# Side-chain requirements of a minibinder against an NTF2 fold immunity protein

A surface that mixes charged side chains with exposed hydrophobic ones poses a chemical problem: a binder must cover the nonpolar groups while compensating any charge it withdraws from water. The site considered here, on an NTF2 fold immunity protein domain-containing protein from Pseudomonas, is such a surface.

Target sequence: MDVVRFLEGFLKRMLAWEVEYHKRRRSNEYKTSAEERLKADIETKAKLAVIFEECLSRKANEAIARSRLDLLNTGRPPEFAQAVIVGSQKESGGIFFIETFNAKSLVSYRRYSVVVECGQLKINALYGRASEGAKWSSRESI

Starting minibinder, 78 residues: GKKIISLEEFQKEMAEYVEKESKKKGVSKKNADKLKDRVAELAEDFAEINLDQLPLDYSEAEKYVRAFIETYVEIFKN

All structures and binding effects described here are computed, and none has been measured. Each step alters the running best, initially the starting design, and is compared with it.

## The binder's helices

Step 1 combines p.Glu41Met in helix 2 with p.Phe76Trp in helix 3. Binder Glu41 rests against target Arg76, and Phe76 against target Leu106, Val107 and Ala130. The modelled interface deteriorates sharply. The variant cannot be placed reliably on the target; losing an acid beside arginine or enlarging the ring could each be responsible.

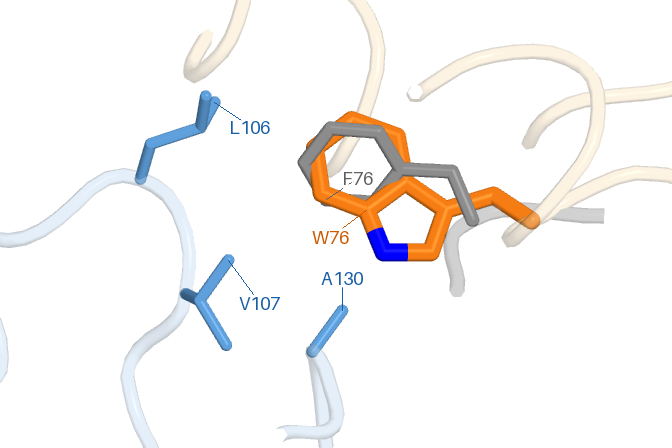
The p.Phe76Trp change beside target Leu106, Val107 and Ala130, with the old side chain gray, the new one orange and target residues blue. Each close-up shows one of several predicted models, with close polar atoms joined by dashes; some don't hold up in repeat predictions, and the text doesn't count them.

Step 2 makes p.Glu13Leu in helix 1, where the glutamate has no persistent target contact. Predicted binding is essentially unchanged, and the change is not kept. Leucine also finds no partner, presumably because the position lies outside the interface.

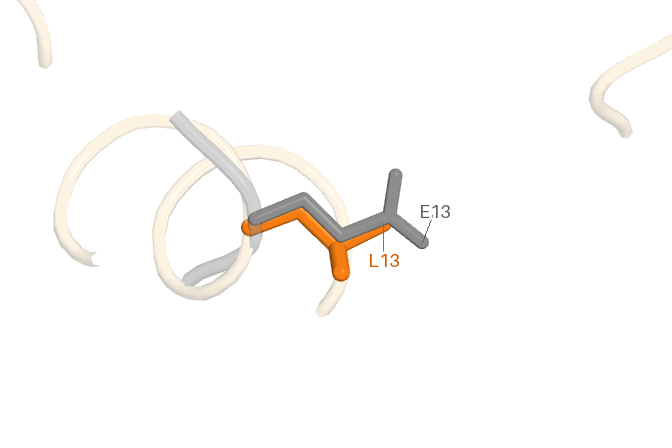
The p.Glu13Leu change, with no target residue near enough to draw.

## Helix 2 opposite target Glu79

Step 3 introduces p.Arg38Gln. Binder Arg38 forms a salt bridge with target Glu79 and lies against target Leu106, although it also approaches the like charge of target Arg68. The variant scores below the running best. Its binding geometry is uncertain, but a neutral amide cannot preserve the salt bridge, which may explain the loss.

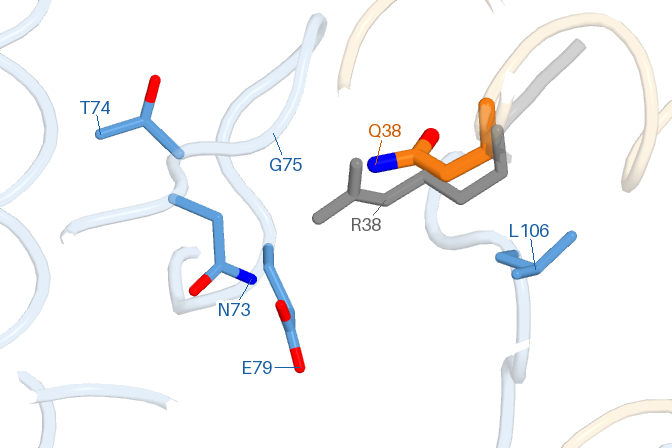
The p.Arg38Gln change near target Asn73, Glu79 and Leu106.

Step 4, p.Arg38Ile, replaces the same partner of target Glu79 and Leu106 with a branched hydrocarbon. Predicted binding is greatly reduced. No dependable arrangement of the complex emerges, and the result suggests that nonpolar surface cannot substitute for the charge.

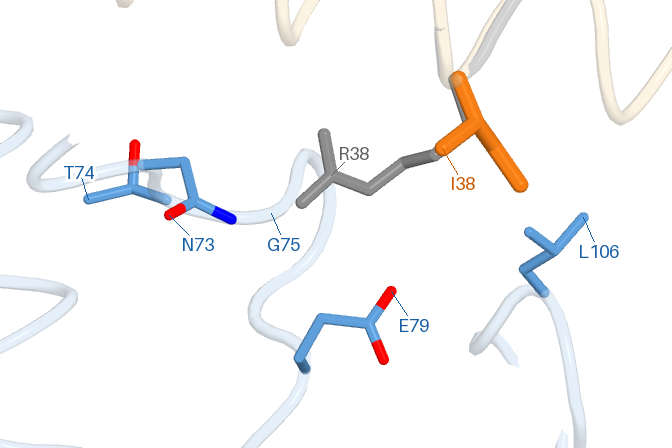
The p.Arg38Ile variant laid onto the earlier design's pose, near target Glu79 and Leu106.

Step 5 pairs p.Lys34Glu with p.Arg38Tyr. Both original residues touch target Leu106, and Arg38 also bridges to target Glu79. The pair is computed to be unfavorable, and the binder's placement is again unresolved. Removing positive charge is a plausible cause, although the two effects cannot be separated.

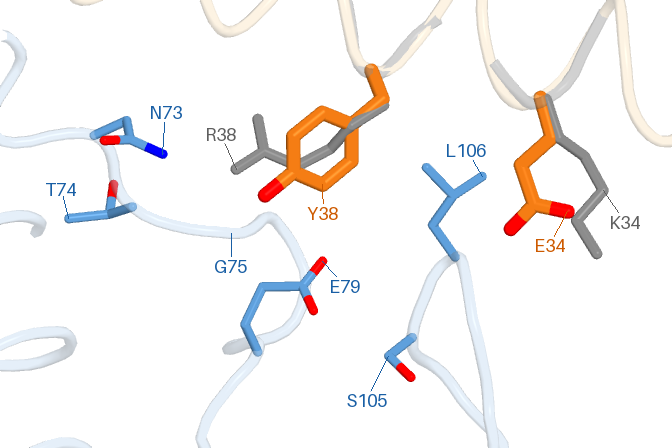
The p.Arg38Tyr and p.Lys34Glu changes overlaid on the earlier design's pose, with target Glu79, Ser105 and Leu106.

## The end of helix 3

Step 6 applies p.Phe76Val to the ring that meets target Leu106, Val107 and Ala130. The variant scores about level with the starting design, which remains the running best. Valine only grazes target Ala130; elsewhere, binder Thr71 reaches target Glu140 and binder Leu42 leaves target Leu71. The ring's contacts appear dispensable in this background.

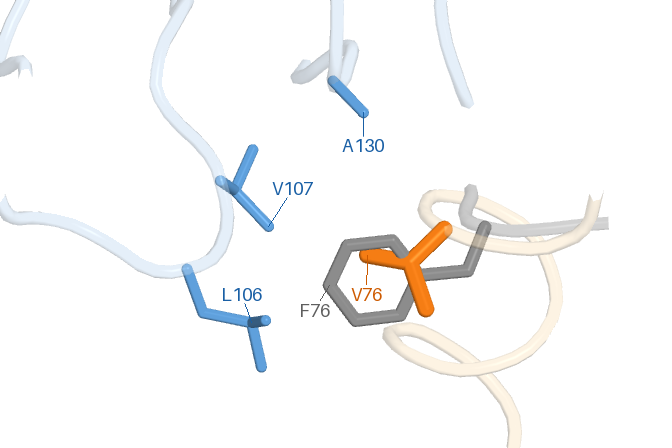
The p.Phe76Val change beside target Leu106, Val107 and Ala130.

## Around the target's helices

Step 7 makes p.Ile49Arg in helix 2, where isoleucine sits at the limit of contact with target Tyr21, Tyr30, Asp41, Leu71 and Leu72. The modelled interface improves greatly, and the variant becomes the running best. Arg49 forms a salt bridge with target Asp41 and a hydrogen bond to the backbone of target Leu71. Its length and guanidinium group probably let it satisfy polar groups that isoleucine cannot. Elsewhere, binder Lys34 gains a hydrogen bond to the target Leu106 backbone, while binder Asp45 loses one to the target Thr74 backbone.

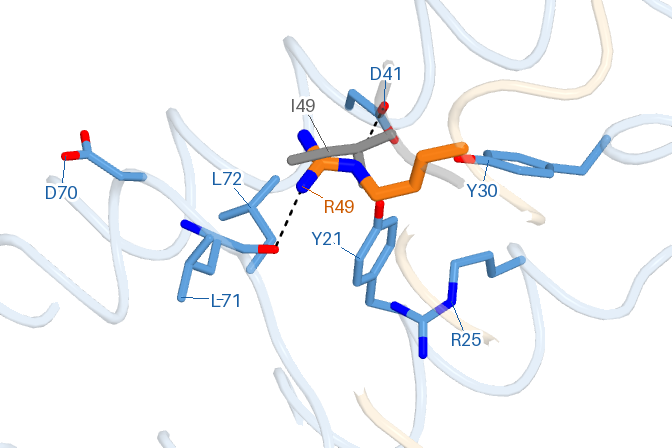
The p.Ile49Arg change among target Tyr21, Tyr30, Asp41, Leu71 and Leu72.

Step 8 introduces p.Tyr64Lys in helix 3, replacing a ring that leans on target Leu71. This variant is expected to be a stronger binder, and the change is carried forward. Lysine keeps the Leu71 contact, presumably through its methylene groups. Meanwhile, target Arg25 loses its salt bridge to binder Glu48 and lies near the like charge of binder Arg49, so the contacts do not explain the gain.

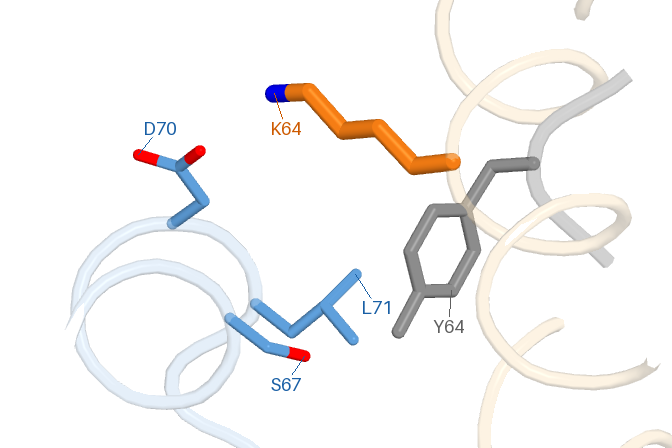
The p.Tyr64Lys change beside target Ser67, Asp70 and Leu71.

Step 9 combines p.Arg38Lys and p.Glu48Leu in helix 2. Arg38 engages target Glu79 and Leu106, while Glu48 pairs with target Arg26. Predicted binding is improved, and both changes join the running best. Lys38 preserves the salt bridge and packing, consistent with a need for positive charge there. Leu48 lies along target Arg25, Arg26 and Lys31, whose aliphatic stems may suit it. Binder Glu44 and Asp45 now pair with target Arg26, and binder Lys34 adds a hydrogen bond to target Ser108. Neither change can be credited alone.

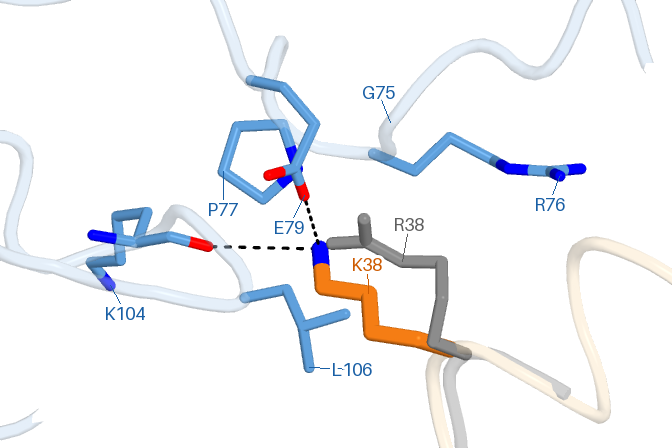
The p.Arg38Lys change near target Arg76, Glu79 and Leu106.

## Helix 3 and the preceding loop

Step 10, p.Tyr72Leu, alters a helix 3 residue that covers target Leu106, Val107 and Glu140 and hydrogen-bonds to that glutamate. The variant scores far below the running best. Leucine retains only the Leu106 contact, and binder Phe76 also separates from target Val107. Tyrosine's broad ring and hydroxyl probably both contribute.

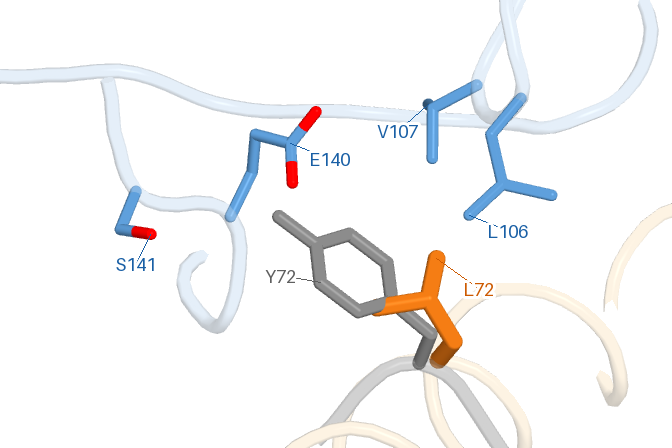
The p.Tyr72Leu change with target Leu106, Val107, Glu140 and Ser141.

Step 11 places p.Leu51Phe in the loop after helix 2, where leucine nestles against target Lys31 and Arg37. Predicted binding is reduced. Phenylalanine merely brushes both residues, suggesting that a flat, rigid ring fits their stems less well.

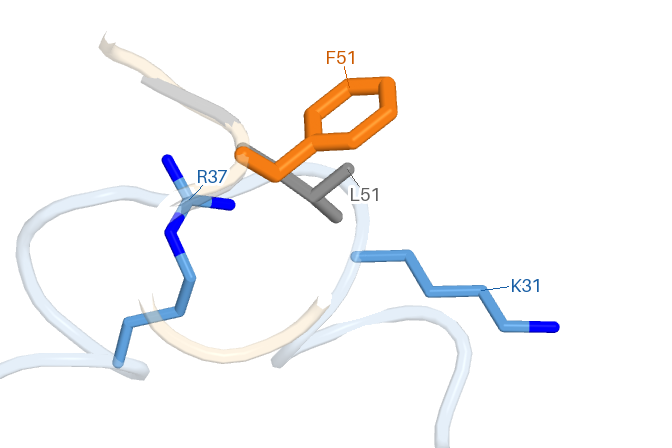
The p.Leu51Phe change beside target Lys31 and Arg37.

Step 12 joins p.Leu51Tyr to p.Ile75Asp. Leu51 contacts target Lys31 and Arg37, and Ile75 in helix 3 contacts target Val107, Ser137, Arg139 and Glu140. The combination is computed to be strongly unfavorable. Tyr51 keeps only Lys31, Asp75 has no lasting partner, and binder Tyr72 loses its hold on target Glu140. An acid likely suits the neighborhood of valine and glutamate poorly, although the ring at position 51 may share the cost.

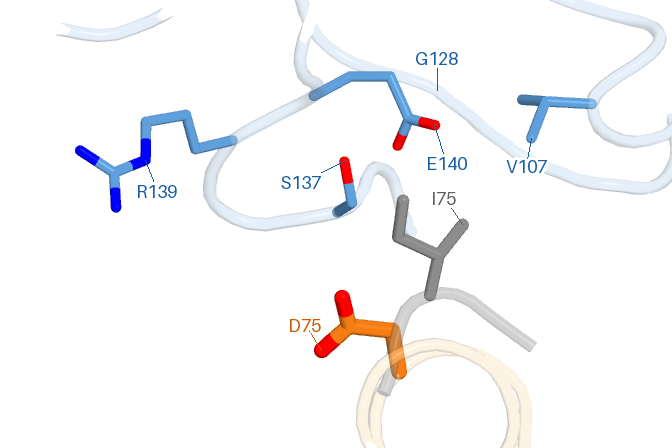
The p.Ile75Asp change near target Val107, Ser137, Arg139 and Glu140.

## Along helix 2 and its neighbors

Step 13 combines p.Lys34Phe with the reversion p.Arg49Ile. Lys34 touches target Leu106 and hydrogen-bonds to target Ser108 and the backbone of Ser105 and Leu106; Arg49 engages target Asp41, Leu71 and Leu72. The modelled interface deteriorates markedly. Phe34 rests on target Ser105 and Leu106, and Ile49 on target Leu72, but the polar bonds at both positions are gone. Step 7 suggests that the reversion explains much of the loss, leaving the share of Phe34 uncertain.

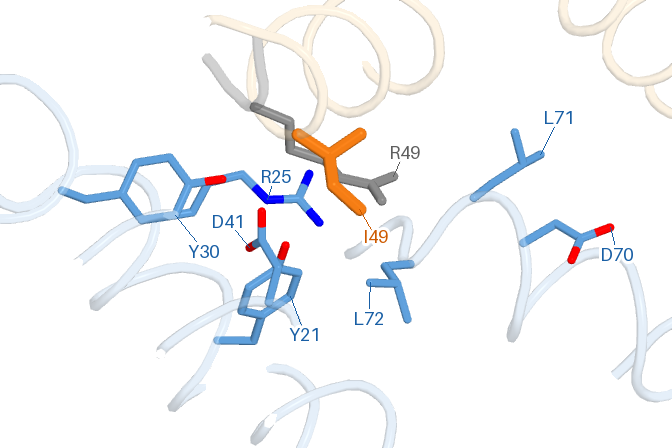
The p.Arg49Ile change among target Tyr21, Tyr30, Asp41, Leu71 and Leu72.

Step 14 makes p.Asp52Gln in the binder loop, where aspartate only skims target Ala34 and Arg37. The change is computed to be roughly neutral and is not retained. Glutamine hydrogen-bonds to target Arg37, an interaction that may offer little over hydrogen bonding to water.

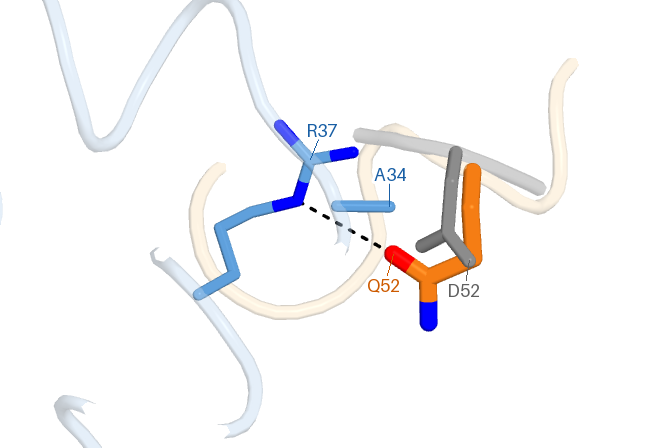
The p.Asp52Gln change beside target Ala34 and Arg37.

Step 15 pairs p.Lys34Leu with p.Tyr72Ser. Lys34 hydrogen-bonds to target Ser105, Leu106 and Ser108, while Tyr72 spans target Leu106, Val107 and Glu140. The result is expected to be a much weaker binder. Both replacements make only glancing contact with target Leu106. Losing tyrosine could suffice, given step 10, so the cost of losing lysine is unresolved.

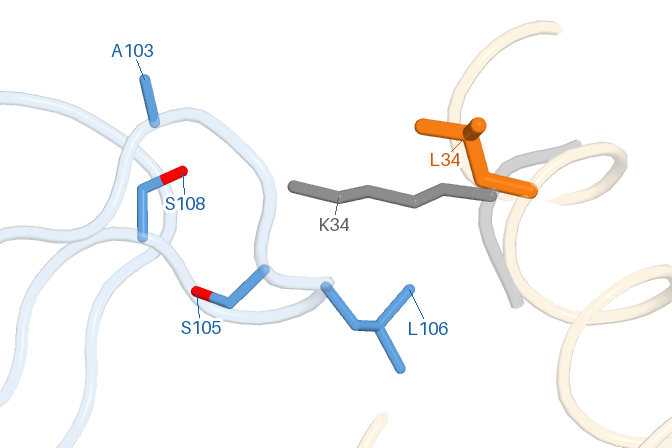
The p.Lys34Leu change with target Ala103, Ser105, Leu106 and Ser108.

Step 16 combines p.Leu42Phe and p.Lys64Ala. Both original residues touch target Leu71, and Leu42 also meets target Asn73. Predicted binding is sharply reduced. The new side chains keep those partners, but binder Lys34 loses its bond to target Ser108, and binder Glu74 and Ile75 leave target Arg139. Redistributing bulk around Leu71 may shift the binder, although the local contacts do not identify which change is responsible.

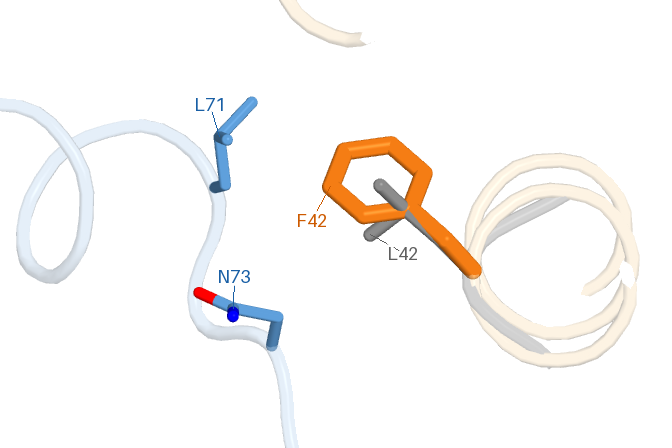
The p.Leu42Phe change beside target Leu71 and Asn73.

## The whole interface

The best design overall is that of step 9, which carries p.Arg38Lys, p.Glu48Leu, p.Ile49Arg and p.Tyr64Lys and scores far above the start in predicted binding.

Final sequence: GKKIISLEEFQKEMAEYVEKESKKKGVSKKNADKLKDKVAELAEDFALRNLDQLPLDYSEAEKKVRAFIETYVEIFKN

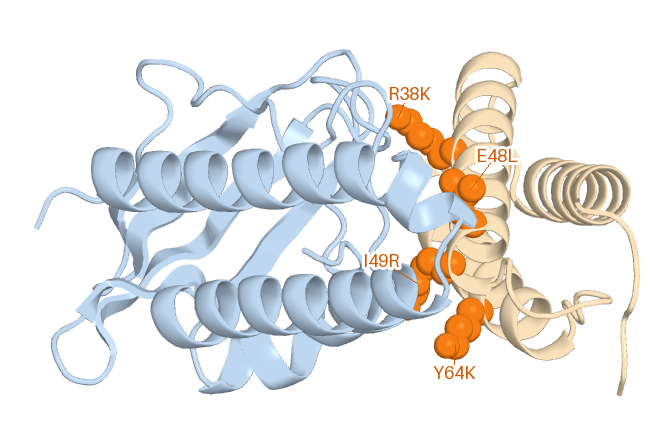
The final complex, with the target pale blue, the binder pale orange and side chains that differ from the start as orange spheres.

The predictions most clearly favor arginine at binder position 49, reaching target Asp41 and the Leu71 backbone, tyrosine at 72, spanning target Leu106, Val107 and Glu140, and a positive charge at 38, facing target Glu79. They also prefer lysine to tyrosine at binder position 64, and leucine to phenylalanine at 51.

Support for the hydrogen-bonding Lys34 and the aliphatic Leu42, Leu48 and Ile75 of the binder comes only from paired changes. Binder Glu41, Glu44 and Asp45 complement the target's Arg25, Arg26 and Arg76 cluster in the model, but none is varied alone. Binder positions 13, 52 and 76 tolerate the single changes tried.

The predictions disfavor removing the charge at binder position 38 or 49, shrinking residue 72 and placing an aromatic ring at 51. With less certainty, they also disfavor an acid at 75, and a larger residue at 42 combined with a smaller one at 64.